The DUF473 domain-containing protein from Archaea asks a binder to solve two chemical problems at once. One is an exposed strand edge, whose backbone needs hydrogen-bond partners amid glutamates and aromatic rings. The other is a neighbouring hydrophobic helical patch with charged residues at its rim.

Target sequence: MICVALTGISRNVIKDLVNNRVRTVEIRSPLNFFSLRGVNPGDRIFVTEASLKDIVNGTPGVIARVNEIQIMTHRMIQSNDFFYEEIESQAARAQLQFLGIGRVRRINTIEPYEPFVIEVDEMPRYIAR

Starting minibinder, 63 residues: MIEEALKKNLKKQAEIEEELGSKVKVELEFHPKEGGFTYRIYLNPEEKEPFFQWRTPPKKKKQ

Modelled complex:
């Protein structure tokens, strides 16, 4: 299966997704955010705790369907007597539906301005064990 | 003060570029009337919306 991969997703988020079957995840990292721009509602994605630097063939993760994606802007204001800073950054909020377990089969060379796409082996038989 | 803010912005740009795996588009806008500057980072040269924006005006007198 060829799909977008989200990396660096916390273990707690992954556990919640597996246990509750549906979880909304807030995505703030540049690559994950950019990769979600190429995902449509109904698509399947791979979600892993492994960072981009650590992901390799055989890396375990969760296969999920993306039910919804919302793009949002976070605004933060910091000020004191001498400084005033306004920071705006984009984030994505994705509602995920747990489908099963998978492992990375192949990671291709990442092209500039392209989503992070990998090949995944599906292993639904091992979910309970 | 301005130099320190620019250093923060350049550090943020480098972090984003490392995480993305490619260079980003950057805009720096100075504000002659209001003072300060705005620093914008776009993940793709064709993007119309910044992924990250940092506005650093000079502080006004404390009330």
């Amino acid at each position: 299966m060829i799909c977008v991969a989200l990396t660096g997703i916390s273990r707690n988020v992954i556990k919640d997704l597996v246990n509750n079957r549906v979880r909304t995840v807030e995505i703030r990292s540049p690559l994950n955010f950019f990769s979600l721009r190429g995902v449509n509602p109904g698509d399947r994605i791979f979600v892993t705790e492994a960072s981009l630097k650590d992901i390799v063939n055989g890396t375990p993760g969760v296969i999920a369907r993306v039910n919804e994606i919302q793009i949002m802007t976070h605004r933060m204001i910091q000020s004191n007597d001498f400084f005033y800073e306004e920071i705006e950054s984009q984030a994505a909020r994705a509602q995920l539906q747990f489908l099963g377990i998978g492992r990375v089969r192949r990671i291709n060379t990442i092209e500039p301005y392209e989503p992070f796409v990998i090949e995944v082996d599906e292993m639904p038989r091992y979910i309970a064990r | 003060m301005i130099e320190e803010a620019l250093k923060k912005n350049l550090k943020k740009q480098a972090e984003i570029e490392e995480e993305l795996g490619s260079k980003v588009k950057v805009e720096l806008e100075f504000h002659p009337k209001e003072g300060g500057f705005t620093y914008r980072i776009y993940l793709n040269p064709e993007e119309k919306e910044p992924f990250f924006q940092w506005r650093t005006p000079p502080k006004k007198k404390k009330q």

All structures and affinity effects here were computed, and only experiments could confirm them. In the starting model, the binder's third strand paired with the target's edge at Glu86, Glu88 and Gln90, while its first helix covered target Pro30 and Leu31. Each candidate was compared with its parent, the best design up to that point.

T56F enlarged a third-strand threonine that only grazed target Tyr84 and Glu85. It was expected to reduce affinity and was dropped. The candidate could not be placed reliably on the target, so its contacts offered no explanation.

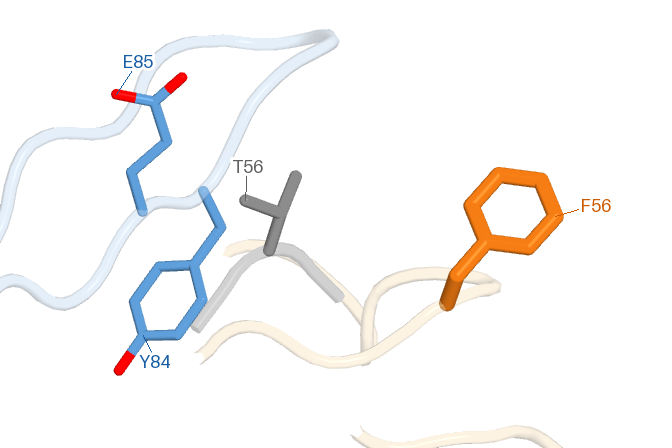
T56F overlaid on the parent's pose near target Tyr84 and Glu85, with the old side chain gray, the new one orange and target residues blue. Each close-up shows one of several predicted models, with close polar atoms joined by dashes; the description keeps to bonds found in a majority of the models.

On the same strand, W54N replaced a tryptophan lying against target Glu85 and Ile87. Predicted affinity rose, and this candidate became the parent. Asn54 kept both contacts and added a hydrogen bond to Glu85, suggesting that a compact amide suited the carboxylate better than a bulky ring. Nearby, binder Thr56 gained contact with target Phe83, while binder Phe52 lost target Ser89.

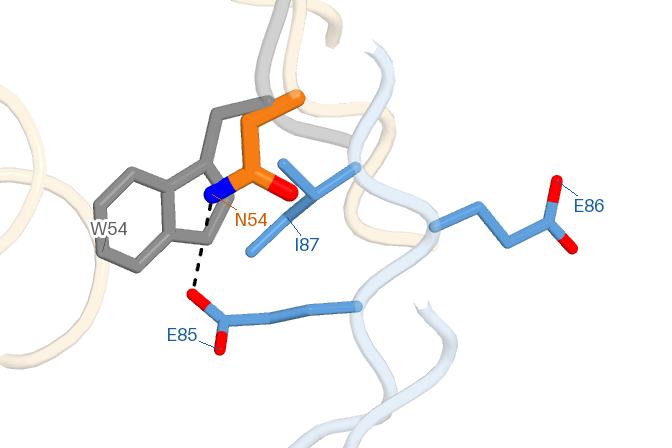
W54N with target Glu85, Glu86 and Ile87.

K8R/E47W changed two salt-bridging residues: helical Lys8, which paired with target Glu85 and hydrogen-bonded to Gln78, and loop Glu47, which paired with target Arg37. A large reduction in affinity was expected, and the parent stood. No dependable pose emerged. Arginine preserves a charge whereas tryptophan removes one, making E47W the likelier cause, though the pair did not separate them.

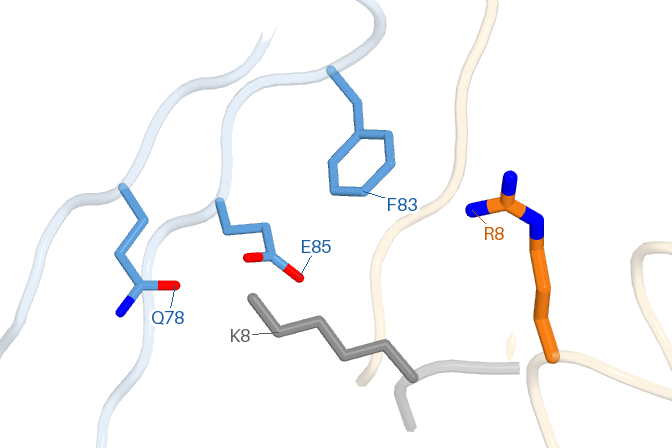
K8R overlaid on the parent's pose, with target Gln78, Phe83 and Glu85.

L43K/N54Y altered a loop leucine resting on target Pro30 and Phe34, along with the asparagine bonded to target Glu85. The pair was expected to reduce affinity sharply and was discarded. The binding geometry was uncertain; either a charge beside the hydrophobic patch or renewed bulk at position 54 could have been responsible.

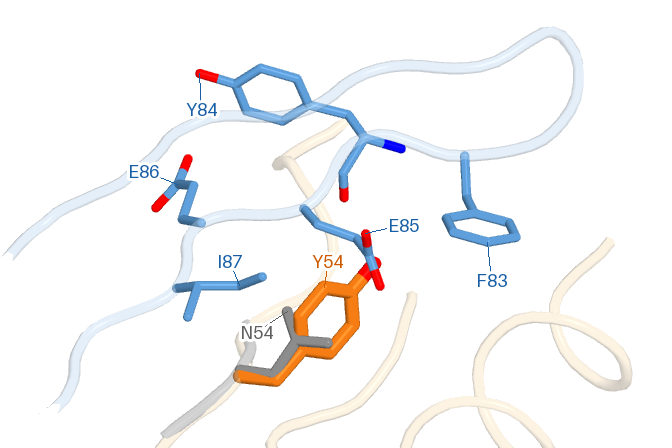
N54Y overlaid on the parent's pose, with target Phe83 through Ile87.

E19D shortened a first-helix glutamate that touched target Pro30. This change was expected to enhance affinity and was carried forward. Asp19 stayed against Pro30 and hydrogen-bonded to target Ser29 and the Leu31 backbone, although binder Lys59 lost a bond to target Ser79. The shorter side chain probably positioned its carboxylate to cap the start of the target helix, where backbone amides lack partners.

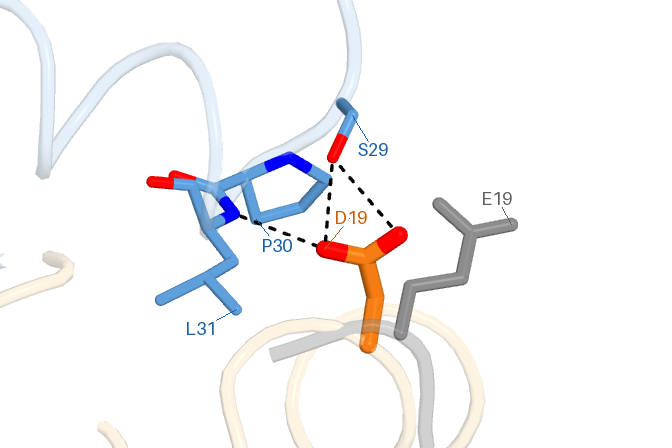
E19D with target Ser29, Pro30 and Leu31.

In T56K/K59A, the outgoing threonine contacted target Phe83, while the outgoing loop lysine lay along Phe82 and Phe83 and bonded to the Asn80 backbone. Expected affinity fell, so neither change was kept. Lys56 merely brushed the target's rings, and Ala59 made no lasting contact. Losing hold of this end of the target strand plausibly accounted for the decline.

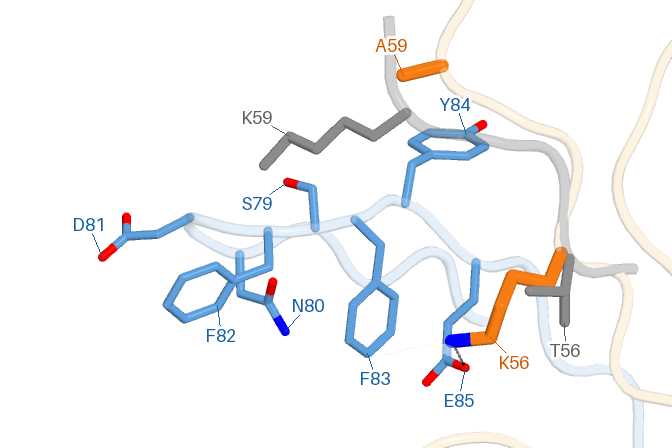
T56K/K59A with target Ser79 through Glu85.

R55D reversed the charge of a strand residue whose backbone paired with target Glu86. The prediction was for much lower affinity, and Arg55 stayed. There was no trustworthy pose to inspect, but aspartate is a poor strand former and might also have repelled Glu86.

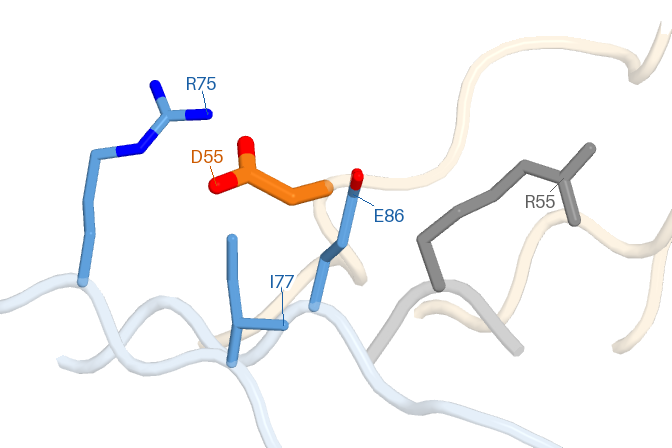
R55D overlaid on the parent's pose, with target Arg75, Ile77 and Glu86.

E47V exchanged the loop glutamate paired with target Arg37 for a small hydrophobic residue. On its own, it was expected to reduce affinity greatly, and it was rejected. The complex could not be modelled with confidence. Valine, like the earlier tryptophan, cannot form the salt bridge, which pointed to that charge pair as an anchor.

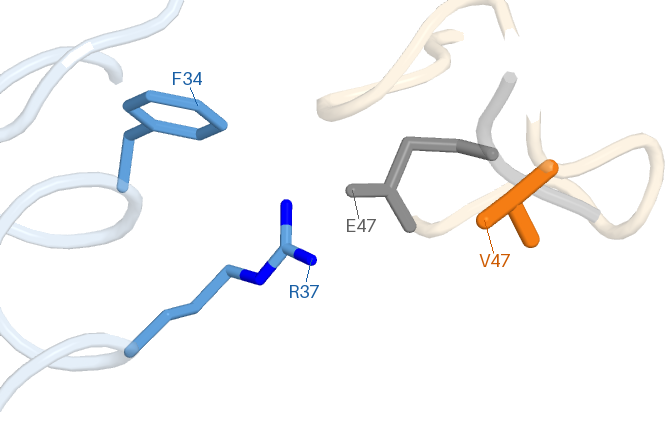
E47V overlaid on the parent's pose, with target Phe34 and Arg37.

D19A/F52W replaced the aspartate bonded to target Ser29 and Leu31 and a strand phenylalanine resting on target Ile87. Together they were expected to reduce affinity, leaving the parent in place. Ala19 retained only Pro30, while Trp52 still met Ile87. The missing hydrogen bonds seemed the simplest explanation, although a cost from the larger ring could not be excluded.

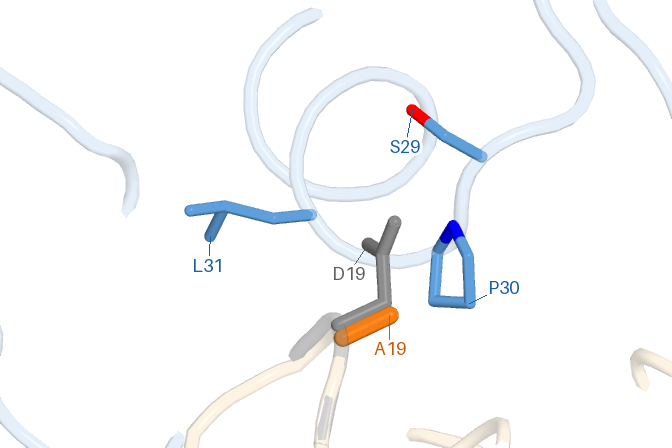
D19A with target Ser29, Pro30 and Leu31.

D19W put an indole in place of that same hydrogen-bonding aspartate. Predicted affinity dropped steeply, and Asp19 was retained. Trp19 touched target Pro30 but made neither bond, and binder Leu43 traded target Pro30 for Phe33. Hydrophobic bulk apparently could not substitute for a well-placed polar group.

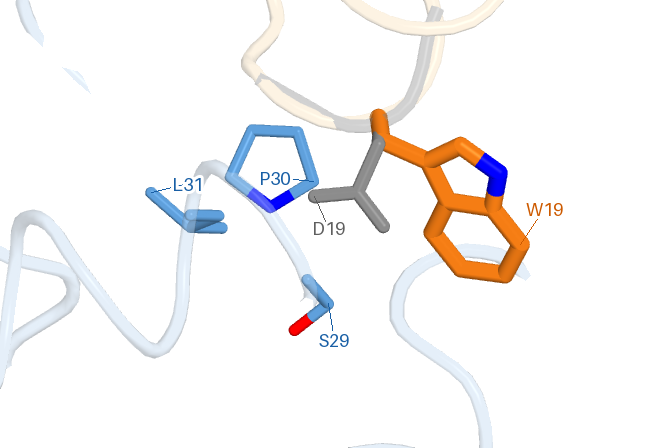
D19W with target Ser29, Pro30 and Leu31.

F51N changed a strand residue whose ring nestled against target Pro30, Phe33 and Gln90, and whose backbone paired with Gln90. This candidate was expected to reduce affinity severely and was set aside. Its placement was unreliable, but a small amide would presumably have left the hydrophobic patch poorly covered.

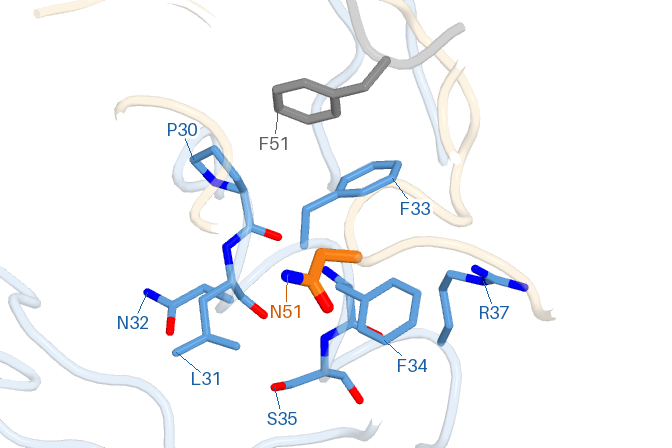
F51N overlaid on the parent's pose, with target residues including Pro30, Phe33 and Phe34.

P57F replaced a third-strand proline that leaned on target Tyr84. Enhanced affinity was expected, making this the new parent. Phe57 contacted Tyr84 and Glu86 and formed a backbone hydrogen bond with Tyr84, while binder Leu43 picked up target Phe33. Proline has no amide hydrogen to donate, so the benefit may have come from longer strand pairing as well as from the ring.

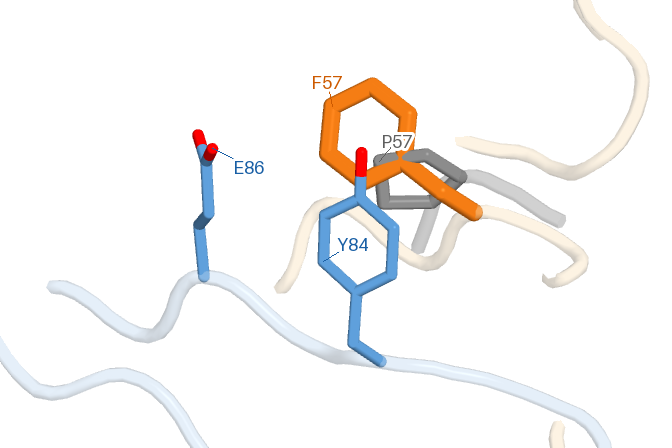
P57F with target Tyr84 and Glu86.

E49R reversed a loop charge in glancing contact with target Gln90. Predicted affinity was essentially unchanged, and the parent was kept. Arg49 remained just as peripheral, which probably explained the indifference to charge.

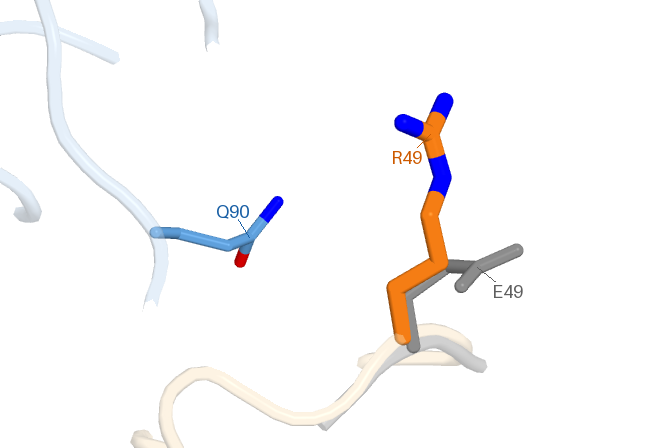
E49R with target Gln90.

L43K/T56F combined changes at the leucine now touching target Pro30, Phe33 and Phe34 and the threonine touching target Phe83. The combination was expected to enhance affinity, and both changes entered the parent. Lys43 kept contact with Phe34 and formed a salt bridge to target Glu114, while Phe56 lay against Phe83 and Glu85. Elsewhere, binder Phe51 reached target Phe34 and binder Arg55 bridged to target Glu86, though binder Lys8 and Lys23 lost contacts.

Lysine plausibly suited the rim of the patch, offering methylenes to the ring and an amine to the acid. Both changes had appeared in candidates with lower predicted affinity, T56F alone and L43K with N54Y. Their value therefore seemed to depend on context, and neither could be credited separately.

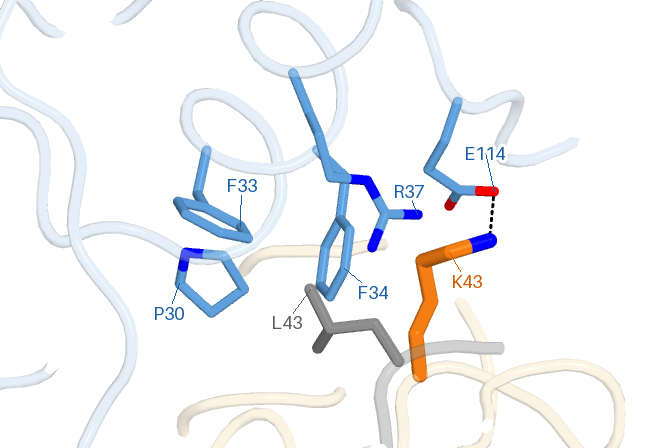
L43K with target Pro30, Phe33, Phe34, Arg37 and Glu114.

G21D added a side chain to a loop glycine with no persistent target contact. Little difference in affinity was expected, and the change was not adopted. Asp21 touched target Tyr113 but also approached Glu111, so new packing and charge repulsion may have cancelled.

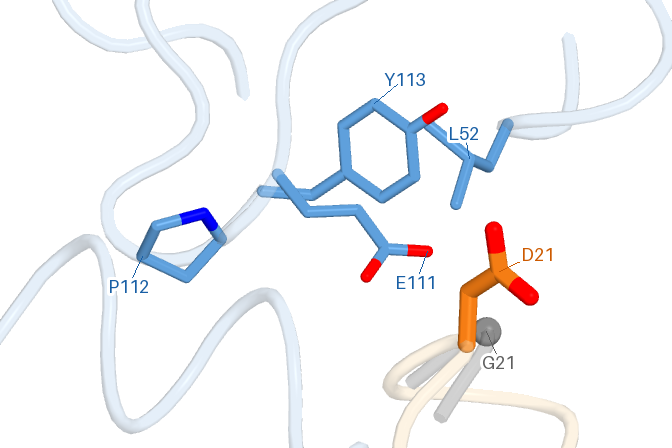
G21D with target Leu52, Glu111, Pro112 and Tyr113.

P45D replaced a loop proline that had no stable partner on the target in this parent. Modelled affinity held about level, and Pro45 stayed. The aspartate found no partner either, consistent with a position outside the working interface.

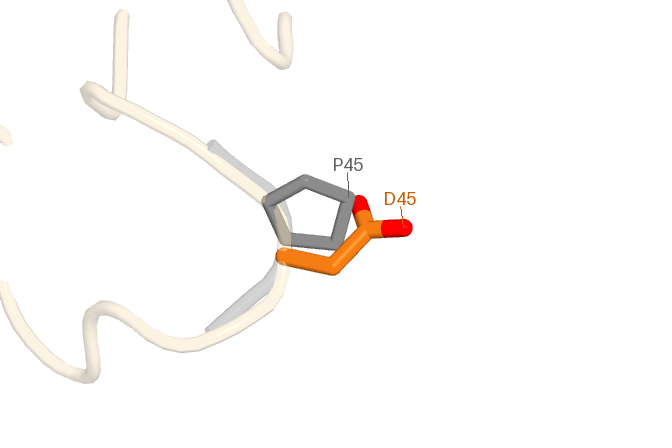
P45D, with no target residue close enough to be drawn.

F57Y added a hydroxyl to the phenylalanine that met target Tyr84 through both packing and backbone pairing. It was expected to leave affinity much the same, so the parent remained. Tyr57 preserved both interactions, and its hydroxyl apparently added nothing useful.

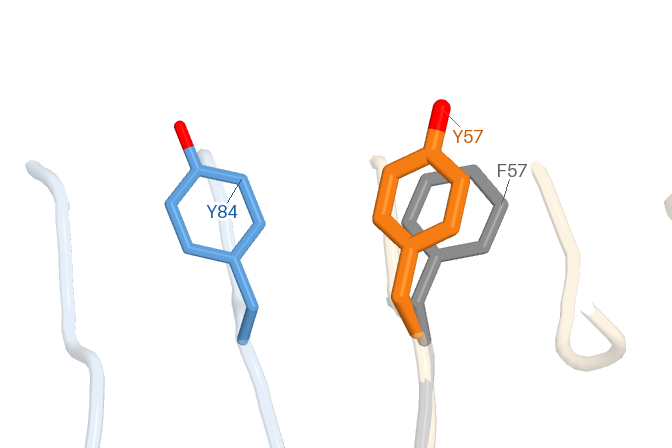
F57Y with target Tyr84.

The best design overall carried E19D/L43K/W54N/T56F/P57F. Its interface was modelled with confidence, and its predicted affinity was far higher than that of the start.

Final sequence: MIEEALKKNLKKQAEIEEDLGSKVKVELEFHPKEGGFTYRIYKNPEEKEPFFQNRFFPKKKKQ

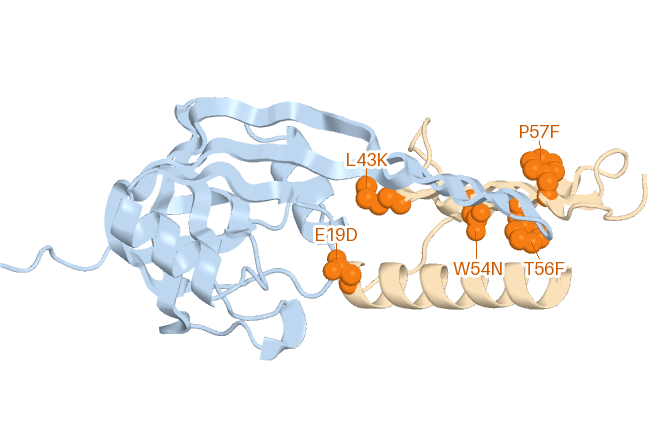
The final complex, with the target pale blue, the binder pale orange and side chains that differ from the start as orange spheres.

The predictions favored a binder strand paired along the target's edge from Tyr84 to Gln90, through the backbones of binder positions 51, 53, 55 and 57. On that strand they preferred a hydrophobic ring at 51, a compact hydrogen-bonding amide at 54, arginine at 55 beside target Glu86, and phenylalanine or tyrosine over proline at 57. Around it, they favored a short carboxylate at binder position 19 for the start of the target helix and glutamate at 47 for target Arg37. Binder Lys43 and Phe56 were supported as a pair, and keeping Lys59 against the target's loop appeared prudent.

The changes to avoid were removing the acids at binder positions 19 or 47, putting aspartate at 55, making 51 small and polar, and probably placing a large ring at 54. The substitutions tried at peripheral positions 21, 45 and 49 made little predicted difference.